Target, large ribosomal subunit protein uL29 from Chloroflexota: MYSAELRAMSDDELGDKLEELKQDMLTMRLNYSIGELTDTSEFKKSRRTIARIETILRQRQLAAQVASEES

Starting nanobody: QVQLQESGGGLVQAGGSLRVSCAASGRTSSIRNMAWFRQAPGKEREFLAAMTRSGMTLYGDSVRGRFTISRDYAKNSVDLQLDGLRPEDTAVYYCAAILEAGVRIIESTVDYWGQGTQVTVSS

Co-folded model of the target and the binder:
């Protein structure tokens, strides 16, 4: 499900989402460490989503390279 | 600019529930974080909950497990569900918008405040 939703996005959309998640992760870390915030499950979900986006983008880069070499 | 409008406050008995909503208008695309604070009489504003643009959520220790922040995309609002209300939850509840990512969510980093909605919990 998560992977299918992300795979429907363009490279530009994925890049924007990646940057947004990285910046929001910074916000979470700044607020997590001072003891005012308690829900660490969002860190785990966000790290997984970031990893999936990076995987999808790499897979697309490799597929584009293979297609170019075959033509 | 950004305008924030809270709604949903009122009087409720202890143990009851309320949902407060914050509707944002204006340059809402510039908002990176939406947050809820409250201020009881004679006290400092207290952080309750926040949501980042990507939907990550943060809760203050005093309300963890009782309050739930959510986004209503149809209304373009950020809501706070207040459950298990106690008389000490009586306060003015404020919506806050923060335009910068990667900052502490505290009173001094808030860029725009709503006018507040009163929540009163009777014993």
């Amino acid at each position: 499900m998560y992977s299918a939703e992300l795979r429907a996005m363009s490279d530009d959309e994925l890049g924007d989402k990646l940057e947004e998640l990285k910046q929001d992760m910074l916000t979470m870390r700044l607020n997590y460490s001072i003891g005012e915030l308690t829900d660490t499950s969002e860190f785990k979900k966000s790290r997984r989503t970031i990893a999936r986006i990076e995987t999808i983008l790499r897979q697309r880069q490799l597929a584009a390279q293979v297609a170019s070499e075959e033509s | 600019q950004v305008q924030l409008q809270e709604s949903g406050g009122g009087l409720v008995q202890a143990g009851g529930s309320l949902r407060v909503s914050c509707a944002a208008s204006g340059r809402t695309s510039s908002i990176r974080n939406m947050a809820w604070f409250r201020q009881a009489p004679g006290k400092e504003r207290e952080f309750l909950a926040a949501m980042t643009r990507s939907g990550m959520t943060l809760y203050g220790d005093s309300v963890r497990g009782r309050f739930t922040i959510s986004r209503d995309y149809a209304k373009n609002s950020v809501d706070l569900q207040l459950d298990g209300l106690r008389p000490e939850d009586t306060a003015v509840y404020y919506c806050a918008a923060i335009l910068e990512a990667g900052v502490r969510i505290i009173e001094s980093t808030v860029d725009y405040w709503g006018q507040g909605t009163q929540v009163t919990v009777s014993s």

The site centers on a target helix carrying acidic Glu20 and Asp24, then Thr27, Met28 and Asn31. The nanobody's CDR2 covers the acidic residues and Met28, CDR3 hydrogen bonds through its backbone to Thr27 and Asn31, and Arg32 in CDR1 forms a salt bridge with Asp24. Numbering is sequential along each chain, not by an antibody scheme.

All structures and binding effects described here are computed, not measured. Each variant is compared with the parent sequence, the best design up to that point.

## Variant 1: positions 54 and 103

Mutating the binder's serine 54 to threonine and valine 103 to isoleucine is predicted to be tolerated, with no clear gain. Thr54 keeps serine's hydrogen bonds to the target's Asp24 and adds packing against Leu21. Ile103 makes the same backbone bond to Asn31 as valine. The parent stays.

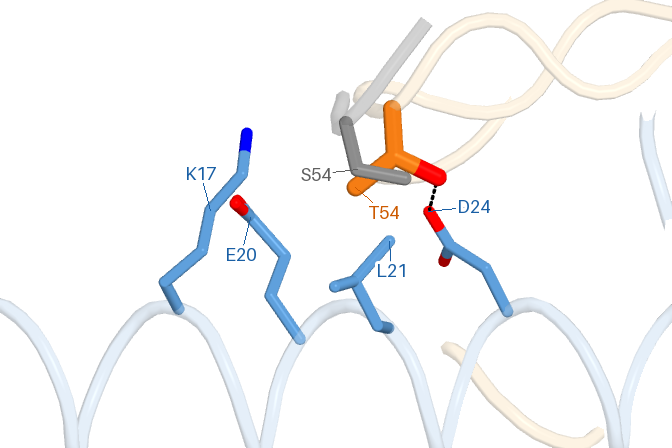
Serine 54 to threonine near Glu20, Leu21 and Asp24, with the old side chain gray, the new one orange and target residues blue. In every panel, a dashed line is a polar contact in that particular model; the text goes by what most predictions agree on, which may be fewer bonds.

## Variant 2: positions 53 and 57

With arginine 53 to threonine and threonine 57 to valine, predicted affinity is essentially unchanged. Thr53 rests against the target's Glu20 as arginine did, suggesting that a positive charge is dispensable here. Position 57 only grazes the target in either form. Neither mutation is kept.

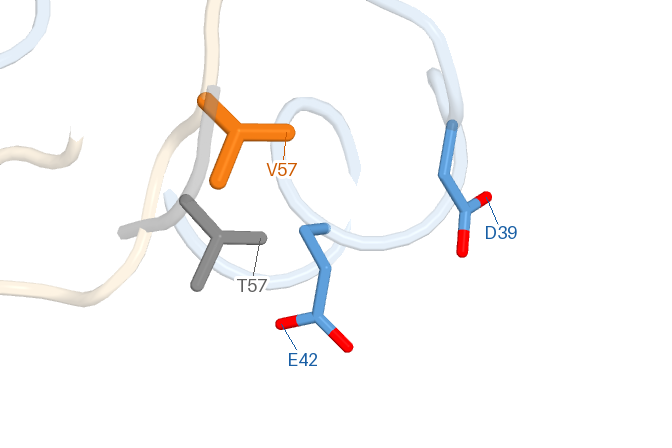
Threonine 57 to valine, with the target's Asp39 and Glu42.

## Variant 3: positions 32, 58, 104 and 105

Arginine 32 to phenylalanine, leucine 58 to valine, arginine 104 to leucine and isoleucine 105 to tyrosine together are predicted to impair binding. No reliable complex emerges. The mutations remove the charge paired with the target's Asp24, shorten the side chain on Met28 and add bulk by Asn31, and any of these could be responsible.

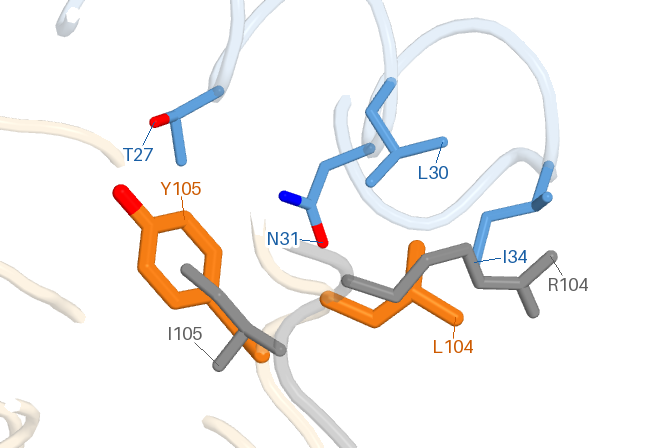
Isoleucine 105 to tyrosine and arginine 104 to leucine, with the target's Thr27, Leu30, Asn31 and Ile34.

## Variant 4: positions 52, 53, 54 and 103

This variant combines threonine 52 to leucine, arginine 53 to phenylalanine, serine 54 to threonine and valine 103 to glutamine. The modelled interaction gets stronger. Leu52 gives up a hydrogen bond to the target's Asp24 but extends its packing to Thr27. Phe53 stays on Glu20 and gains a backbone bond to Asp24, Thr54 again reaches Leu21, and Gln103 keeps the backbone bond to Asn31.

Broader nonpolar coverage of the helix may outweigh the loss of the binder's Arg32 salt bridge, though no single mutation can be credited. All four are carried forward.

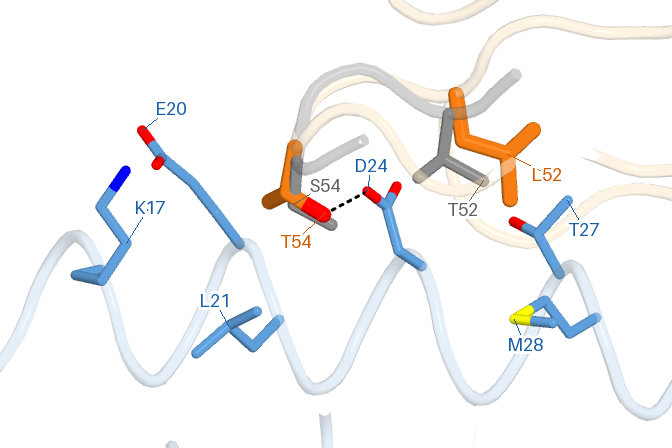
Serine 54 to threonine and threonine 52 to leucine, with the target's Leu21, Asp24, Thr27 and Met28.

## Variant 5: positions 56 and 59

Methionine 56 to tyrosine with tyrosine 59 to valine is predicted to be advantageous. Methionine lay against the target's Asp24, Met25 and Met28. Tyr56 spans from Leu21 and Met28 to Glu42, Lys45 and Ser46 on another helix, and hydrogen bonds to Thr49. A ring tipped with a hydroxyl suits this mixed nonpolar and polar surface.

The binder's Thr57 also gains a backbone bond to Glu42. Position 59 hardly meets the target before or after, so Tyr56 is the likelier contributor. Both mutations enter the parent sequence.

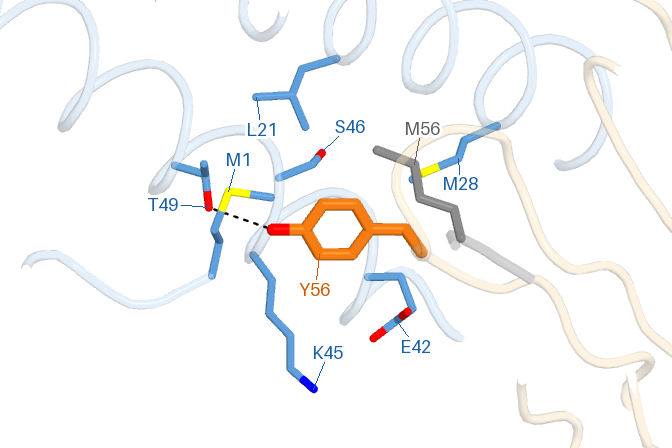
Methionine 56 to tyrosine, with the target's Leu21, Met28, Glu42, Lys45, Ser46 and Thr49.

## Variant 6: positions 54 and 103

After threonine 54 to aspartate and glutamine 103 to leucine, predicted affinity falls sharply, and the model finds no dependable pose. Aspartate would replace a hydrogen bond donor with a negative charge between the target's Glu20 and Asp24. Repulsion is the likely cause, since several side chains at 103 have supported the same backbone bond.

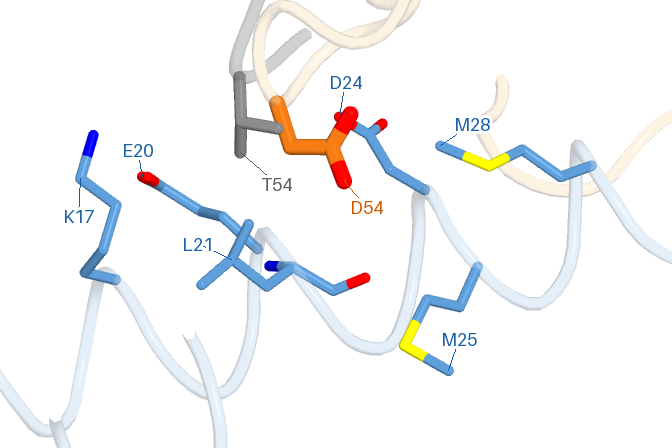
Threonine 54 to aspartate, laid onto the parent's pose near the target's Glu20, Leu21 and Asp24.

## Variant 7: positions 52, 55, 104 and 105

Leucine 52 to glutamate, glycine 55 to aspartate, arginine 104 to threonine and isoleucine 105 to tyrosine are computed to be highly unfavorable together. The complex cannot be placed with confidence. New carboxylates would crowd the target's Asp24, while the short threonine would probably lose arginine's reach to Leu30, Ser33 and Ile34.

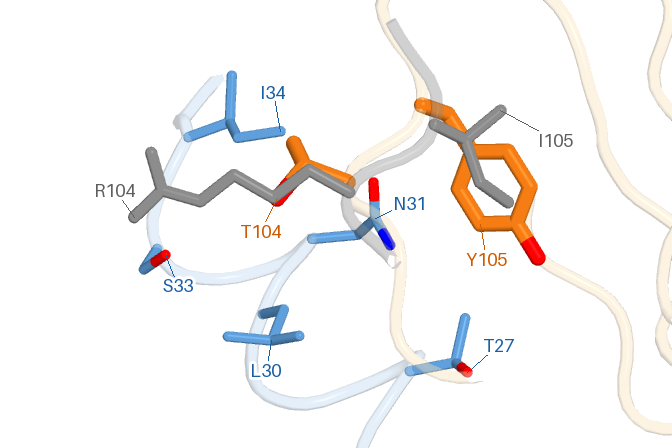
Arginine 104 to threonine and isoleucine 105 to tyrosine, laid onto the parent's pose near the target's Leu30, Asn31, Ser33 and Ile34.

## Variant 8: positions 52 and 105

Leucine 52 to histidine plus isoleucine 105 to phenylalanine is predicted to be severely damaging, again leaving no trustworthy pose. The parent's Leu52 sits against the target's Asp24, Thr27 and Met28, and its Ile105 against Asn31. Rigid rings may fit poorly where these aliphatic side chains lie, but the two effects cannot be separated.

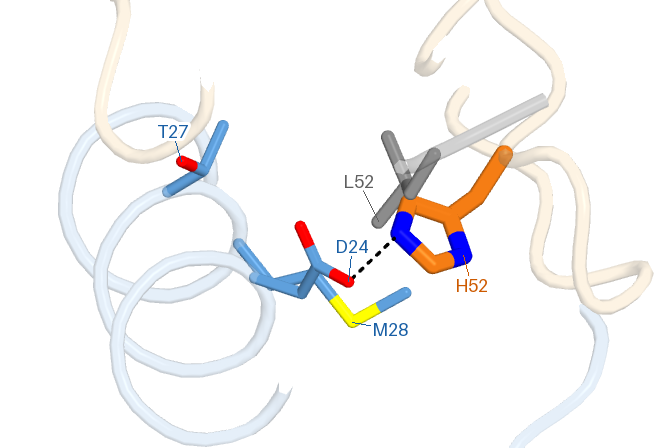
Leucine 52 to histidine, with the target's Asp24, Thr27 and Met28.

## Variant 9: positions 56 and 58

The modelled interaction gets far weaker with tyrosine 56 to histidine and leucine 58 to glycine. No convincing arrangement is found. Histidine is probably too short to reach the target's Thr49, and glycine removes the side chain covering Met28, Asn31 and Tyr32.

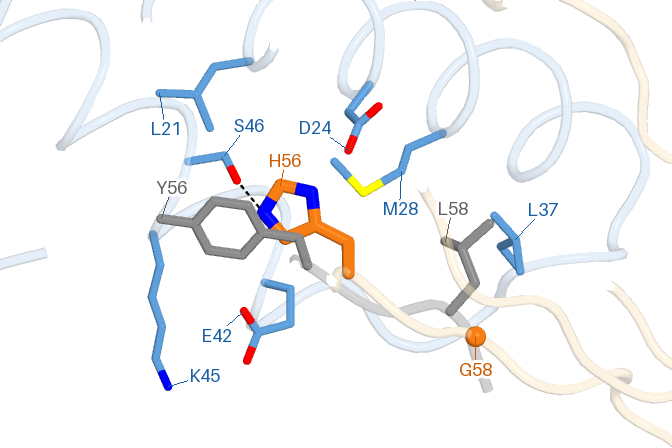
Tyrosine 56 to histidine and leucine 58 to glycine, with the target's Leu21, Met28, Leu37 and Glu42.

## Variant 10: positions 53, 54, 104 and 106

Here the mutations are phenylalanine 53 to lysine, threonine 54 to tyrosine, arginine 104 to isoleucine and isoleucine 106 to phenylalanine. Predicted affinity drops steeply. Lys53 forms a salt bridge with the target's Glu20 and Phe106 packs against Ile34, but positions 53 and 54 both lose their hydrogen bonds to Asp24, and Ile104 loses arginine's to Ser33. The bulky Tyr54 lies toward Lys17 and Glu20 instead. The new contacts apparently cannot compensate.

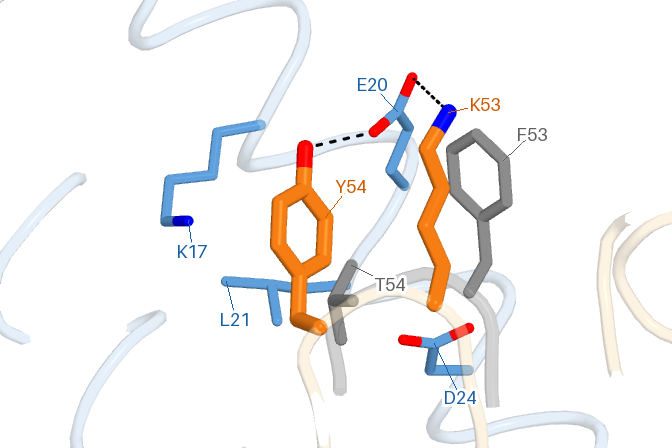
Threonine 54 to tyrosine and phenylalanine 53 to lysine, with the target's Lys17, Glu20, Leu21 and Asp24.

## Variant 11: positions 54, 57, 101 and 103

Threonine 54 to glutamine, threonine 57 to histidine, alanine 101 to tyrosine and glutamine 103 to asparagine are predicted to impair binding greatly. Gln54 bonds to the target's Lys17 and Glu20 but loses the side-chain bond to Asp24. His57 loses threonine's hydrogen bonds to Glu42. Positions 101 and 103 keep their partners, which points toward the replaced threonines as the cost.

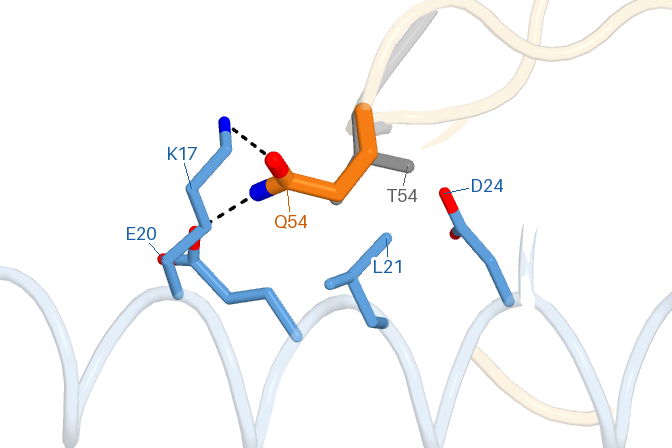
Threonine 54 to glutamine, with the target's Lys17, Glu20, Leu21 and Asp24.

## Variant 12: positions 56 and 105

Pairing tyrosine 56 to leucine with isoleucine 105 to tyrosine is computed to be unfavorable. Leu56 only brushes the surface that tyrosine filled and cannot hydrogen bond to the target's Thr49. Tyr105 retains the contacts with Asn31 and adds Thr27, so a ring can fit there, and position 56 is the more evident loss.

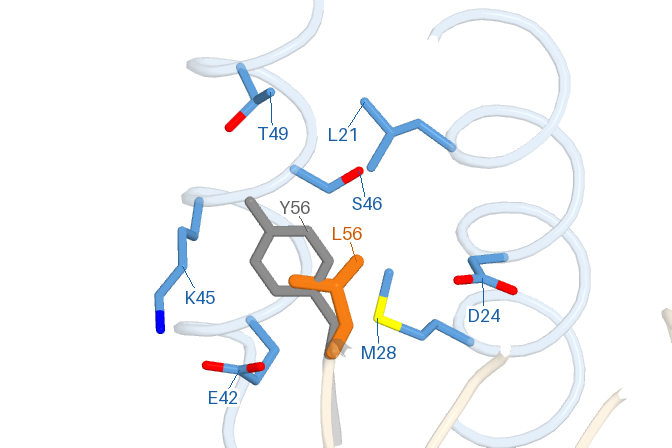
Tyrosine 56 to leucine, with the target's Leu21, Met28, Glu42, Lys45 and Thr49.

## Variant 13: positions 58 and 107

With leucine 58 to methionine and glutamate 107 to alanine, predicted affinity rises. Met58 keeps the target's Met28 and Asn31 and exchanges Tyr32 for Leu37, perhaps because its flexible chain adapts to the nonpolar patch. Position 107 has no stable contact either way, although removing a negative charge could help near an acidic site. The contacts do not settle which matters, and both are carried forward.

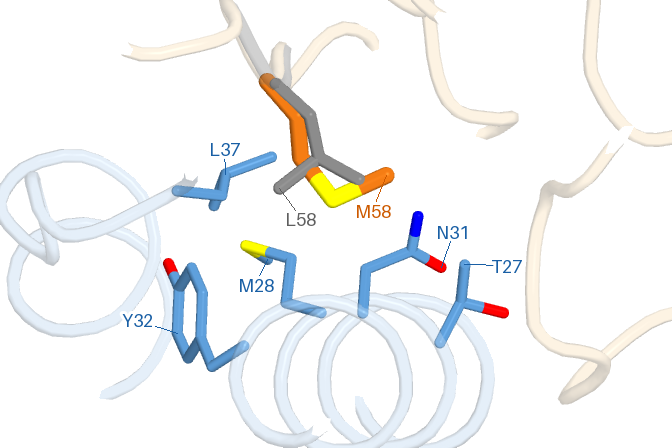
Leucine 58 to methionine, with the target's Met28, Asn31, Tyr32 and Leu37.

## Variant 14: positions 33, 54, 101 and 104

Asparagine 33 to phenylalanine, threonine 54 to valine, alanine 101 to valine and arginine 104 to lysine make the modelled interaction much weaker. Valine preserves threonine's shape and packing at 54 but lacks the hydroxyl that bonds to the target's Asp24. Lys104 loses Leu30, and the binder's Tyr56 and Thr57 lose hydrogen bonds to Thr49 and Glu42. Phe33's new contact with Thr27 seems a poor exchange.

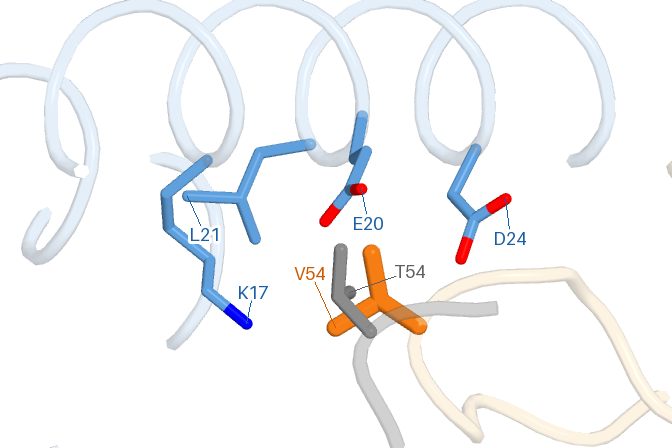
Threonine 54 to valine, with the target's Glu20, Leu21 and Asp24.

## Variant 15: positions 52, 54, 56 and 106

Leucine 52 to threonine, threonine 54 to serine, tyrosine 56 to methionine and isoleucine 106 to threonine are predicted to be very damaging. The first three restore starting residues. Thr52 regains its bond to the target's Asp24 but leaves Met28, Ser54 loses Leu21, and Met56 loses Leu21, Lys45 and Thr49. The binder's Thr57 also lets go of Glu42, consistent with Tyr56 helping to seat its neighbor.

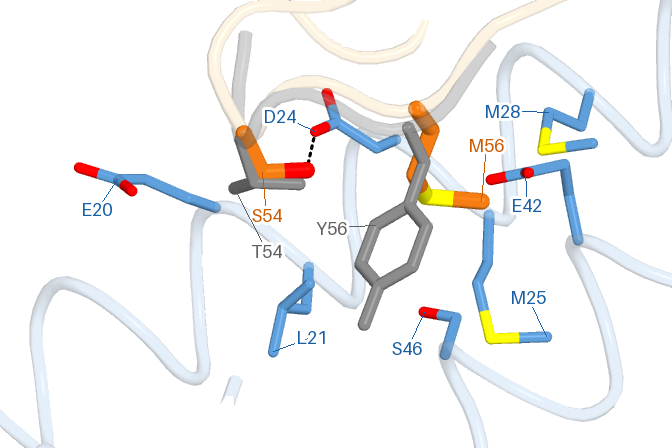
Tyrosine 56 to methionine and threonine 54 to serine, with the target's Leu21, Asp24, Met28 and Glu42.

## Variant 16: positions 52 and 102

Predicted affinity falls a long way with leucine 52 to threonine and glycine 102 to tyrosine. Thr52 again trades packing on the target's Met28 for a bond to Asp24. Tyr102 gains Leu26 and Leu30, but the binder's Thr57 loses a bond to Glu42 and its framework Asp61 loses Leu37. Bulk at 102 may shift the nanobody, though Thr52 could share the cost.

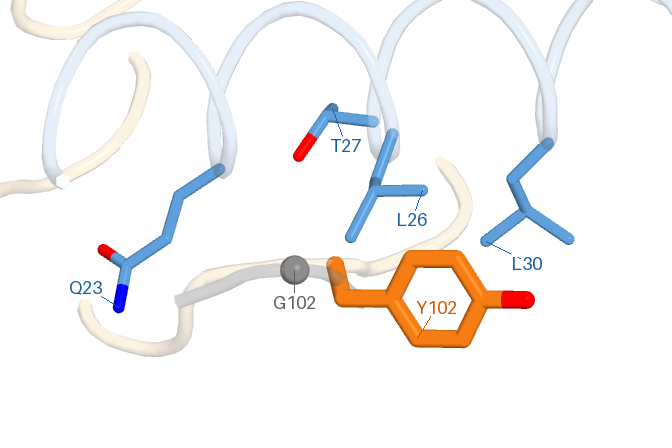
Glycine 102 to tyrosine, with the target's Gln23, Leu26, Thr27 and Leu30.

## Variant 17: positions 52 and 101

Leucine 52 to lysine with alanine 101 to tyrosine is computed to be strongly unfavorable and yields no credible pose. Tyr101 sat against the target's Gln23 in variant 11, so suspicion falls more on lysine. Despite nearby Asp24, a charge of either sign may be hard to bury beside Met28.

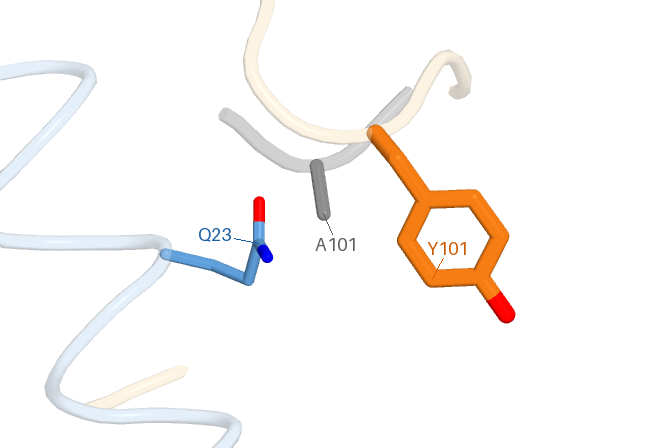
Alanine 101 to tyrosine, laid onto the parent's pose beside the target's Gln23.

## Variant 18: positions 33, 57, 102 and 104

The modelled interaction weakens with asparagine 33 to threonine, threonine 57 to glutamine, glycine 102 to isoleucine and arginine 104 to methionine. Ile102 adds packing on the target's Gln23 and Leu26, and Met104 keeps Leu30 and Ile34. However, Gln57 retains only the backbone bond to Glu42, the binder's Met58 leaves Met28, and its Asp61 loses Glu36. As in variant 16, enlarging position 102 coincides with losses elsewhere.

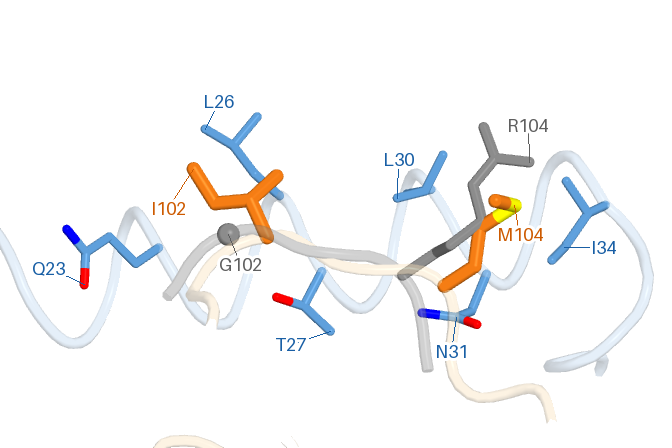
Glycine 102 to isoleucine and arginine 104 to methionine, with the target's Gln23, Leu26, Leu30 and Ile34.

## Variant 19: positions 55 and 58

Glycine 55 to leucine and methionine 58 to leucine are predicted to impair binding. Leu55 merely grazes the target's Asp24, and Leu58 returns from Leu37 to Tyr32. This fits a preference for methionine at 58, but replacing glycine could also strain the CDR2 loop.

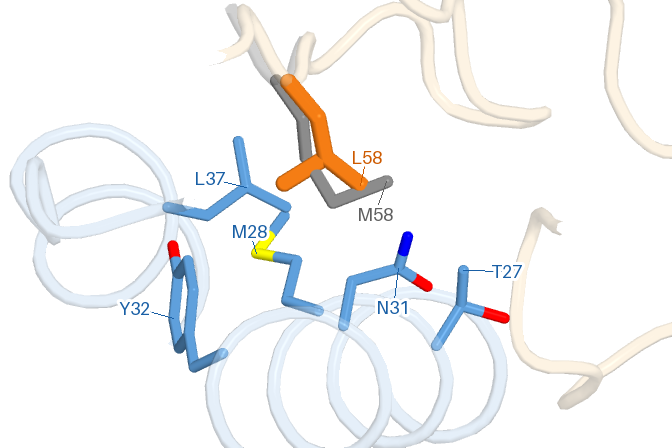
Methionine 58 to leucine, with the target's Met28, Asn31, Tyr32 and Leu37.

## The resulting design

The best design is variant 13, which accumulates the mutations of variants 4, 5 and 13. Its interface is modelled with confidence, and its predicted binding is far stronger than that of the starting nanobody.

Final sequence: QVQLQESGGGLVQAGGSLRVSCAASGRTSSIRNMAWFRQAPGKEREFLAAMLFTGYTMVGDSVRGRFTISRDYAKNSVDLQLDGLRPEDTAVYYCAAILEAGQRIIASTVDYWGQGTQVTVSS

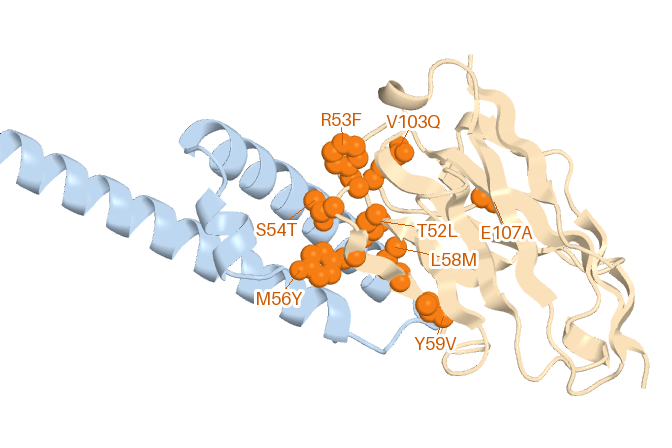
The final complex, with the target pale blue, the binder pale orange and side chains that differ from the start as orange spheres.

## What the target wants

The predictions favor an interface carried by CDR2, with uncharged side chains facing the acidic helix. Position 52 suits leucine against the target's Asp24 and Met28, and Phe53 rests on Glu20. Position 54 favors a small hydroxyl-bearing residue, with threonine both bonding to Asp24 and reaching Leu21. Tyr56 bridges the helices as far as Thr49, Thr57 hydrogen bonds to Glu42, and flexible, nonpolar Met58 covers Met28 and Leu37.

Around this core, the binder's Asp61 holds the target loop from Glu36 to Thr38. CDR3 contributes backbone bonds to Thr27 and Asn31 through Gln103 and Ile105, and the long side chain of Arg104 lies on Leu30 and Ile34.

The predictions disfavor acidic residues near Asp24, charged or polar replacements for Leu52, loss of the hydroxyl at 54 or 57, smaller residues at 56 or 58, replacement of Gly55 or Gly102, and rings at 105. Every variant changes several residues at once, so these preferences remain inferences from combinations.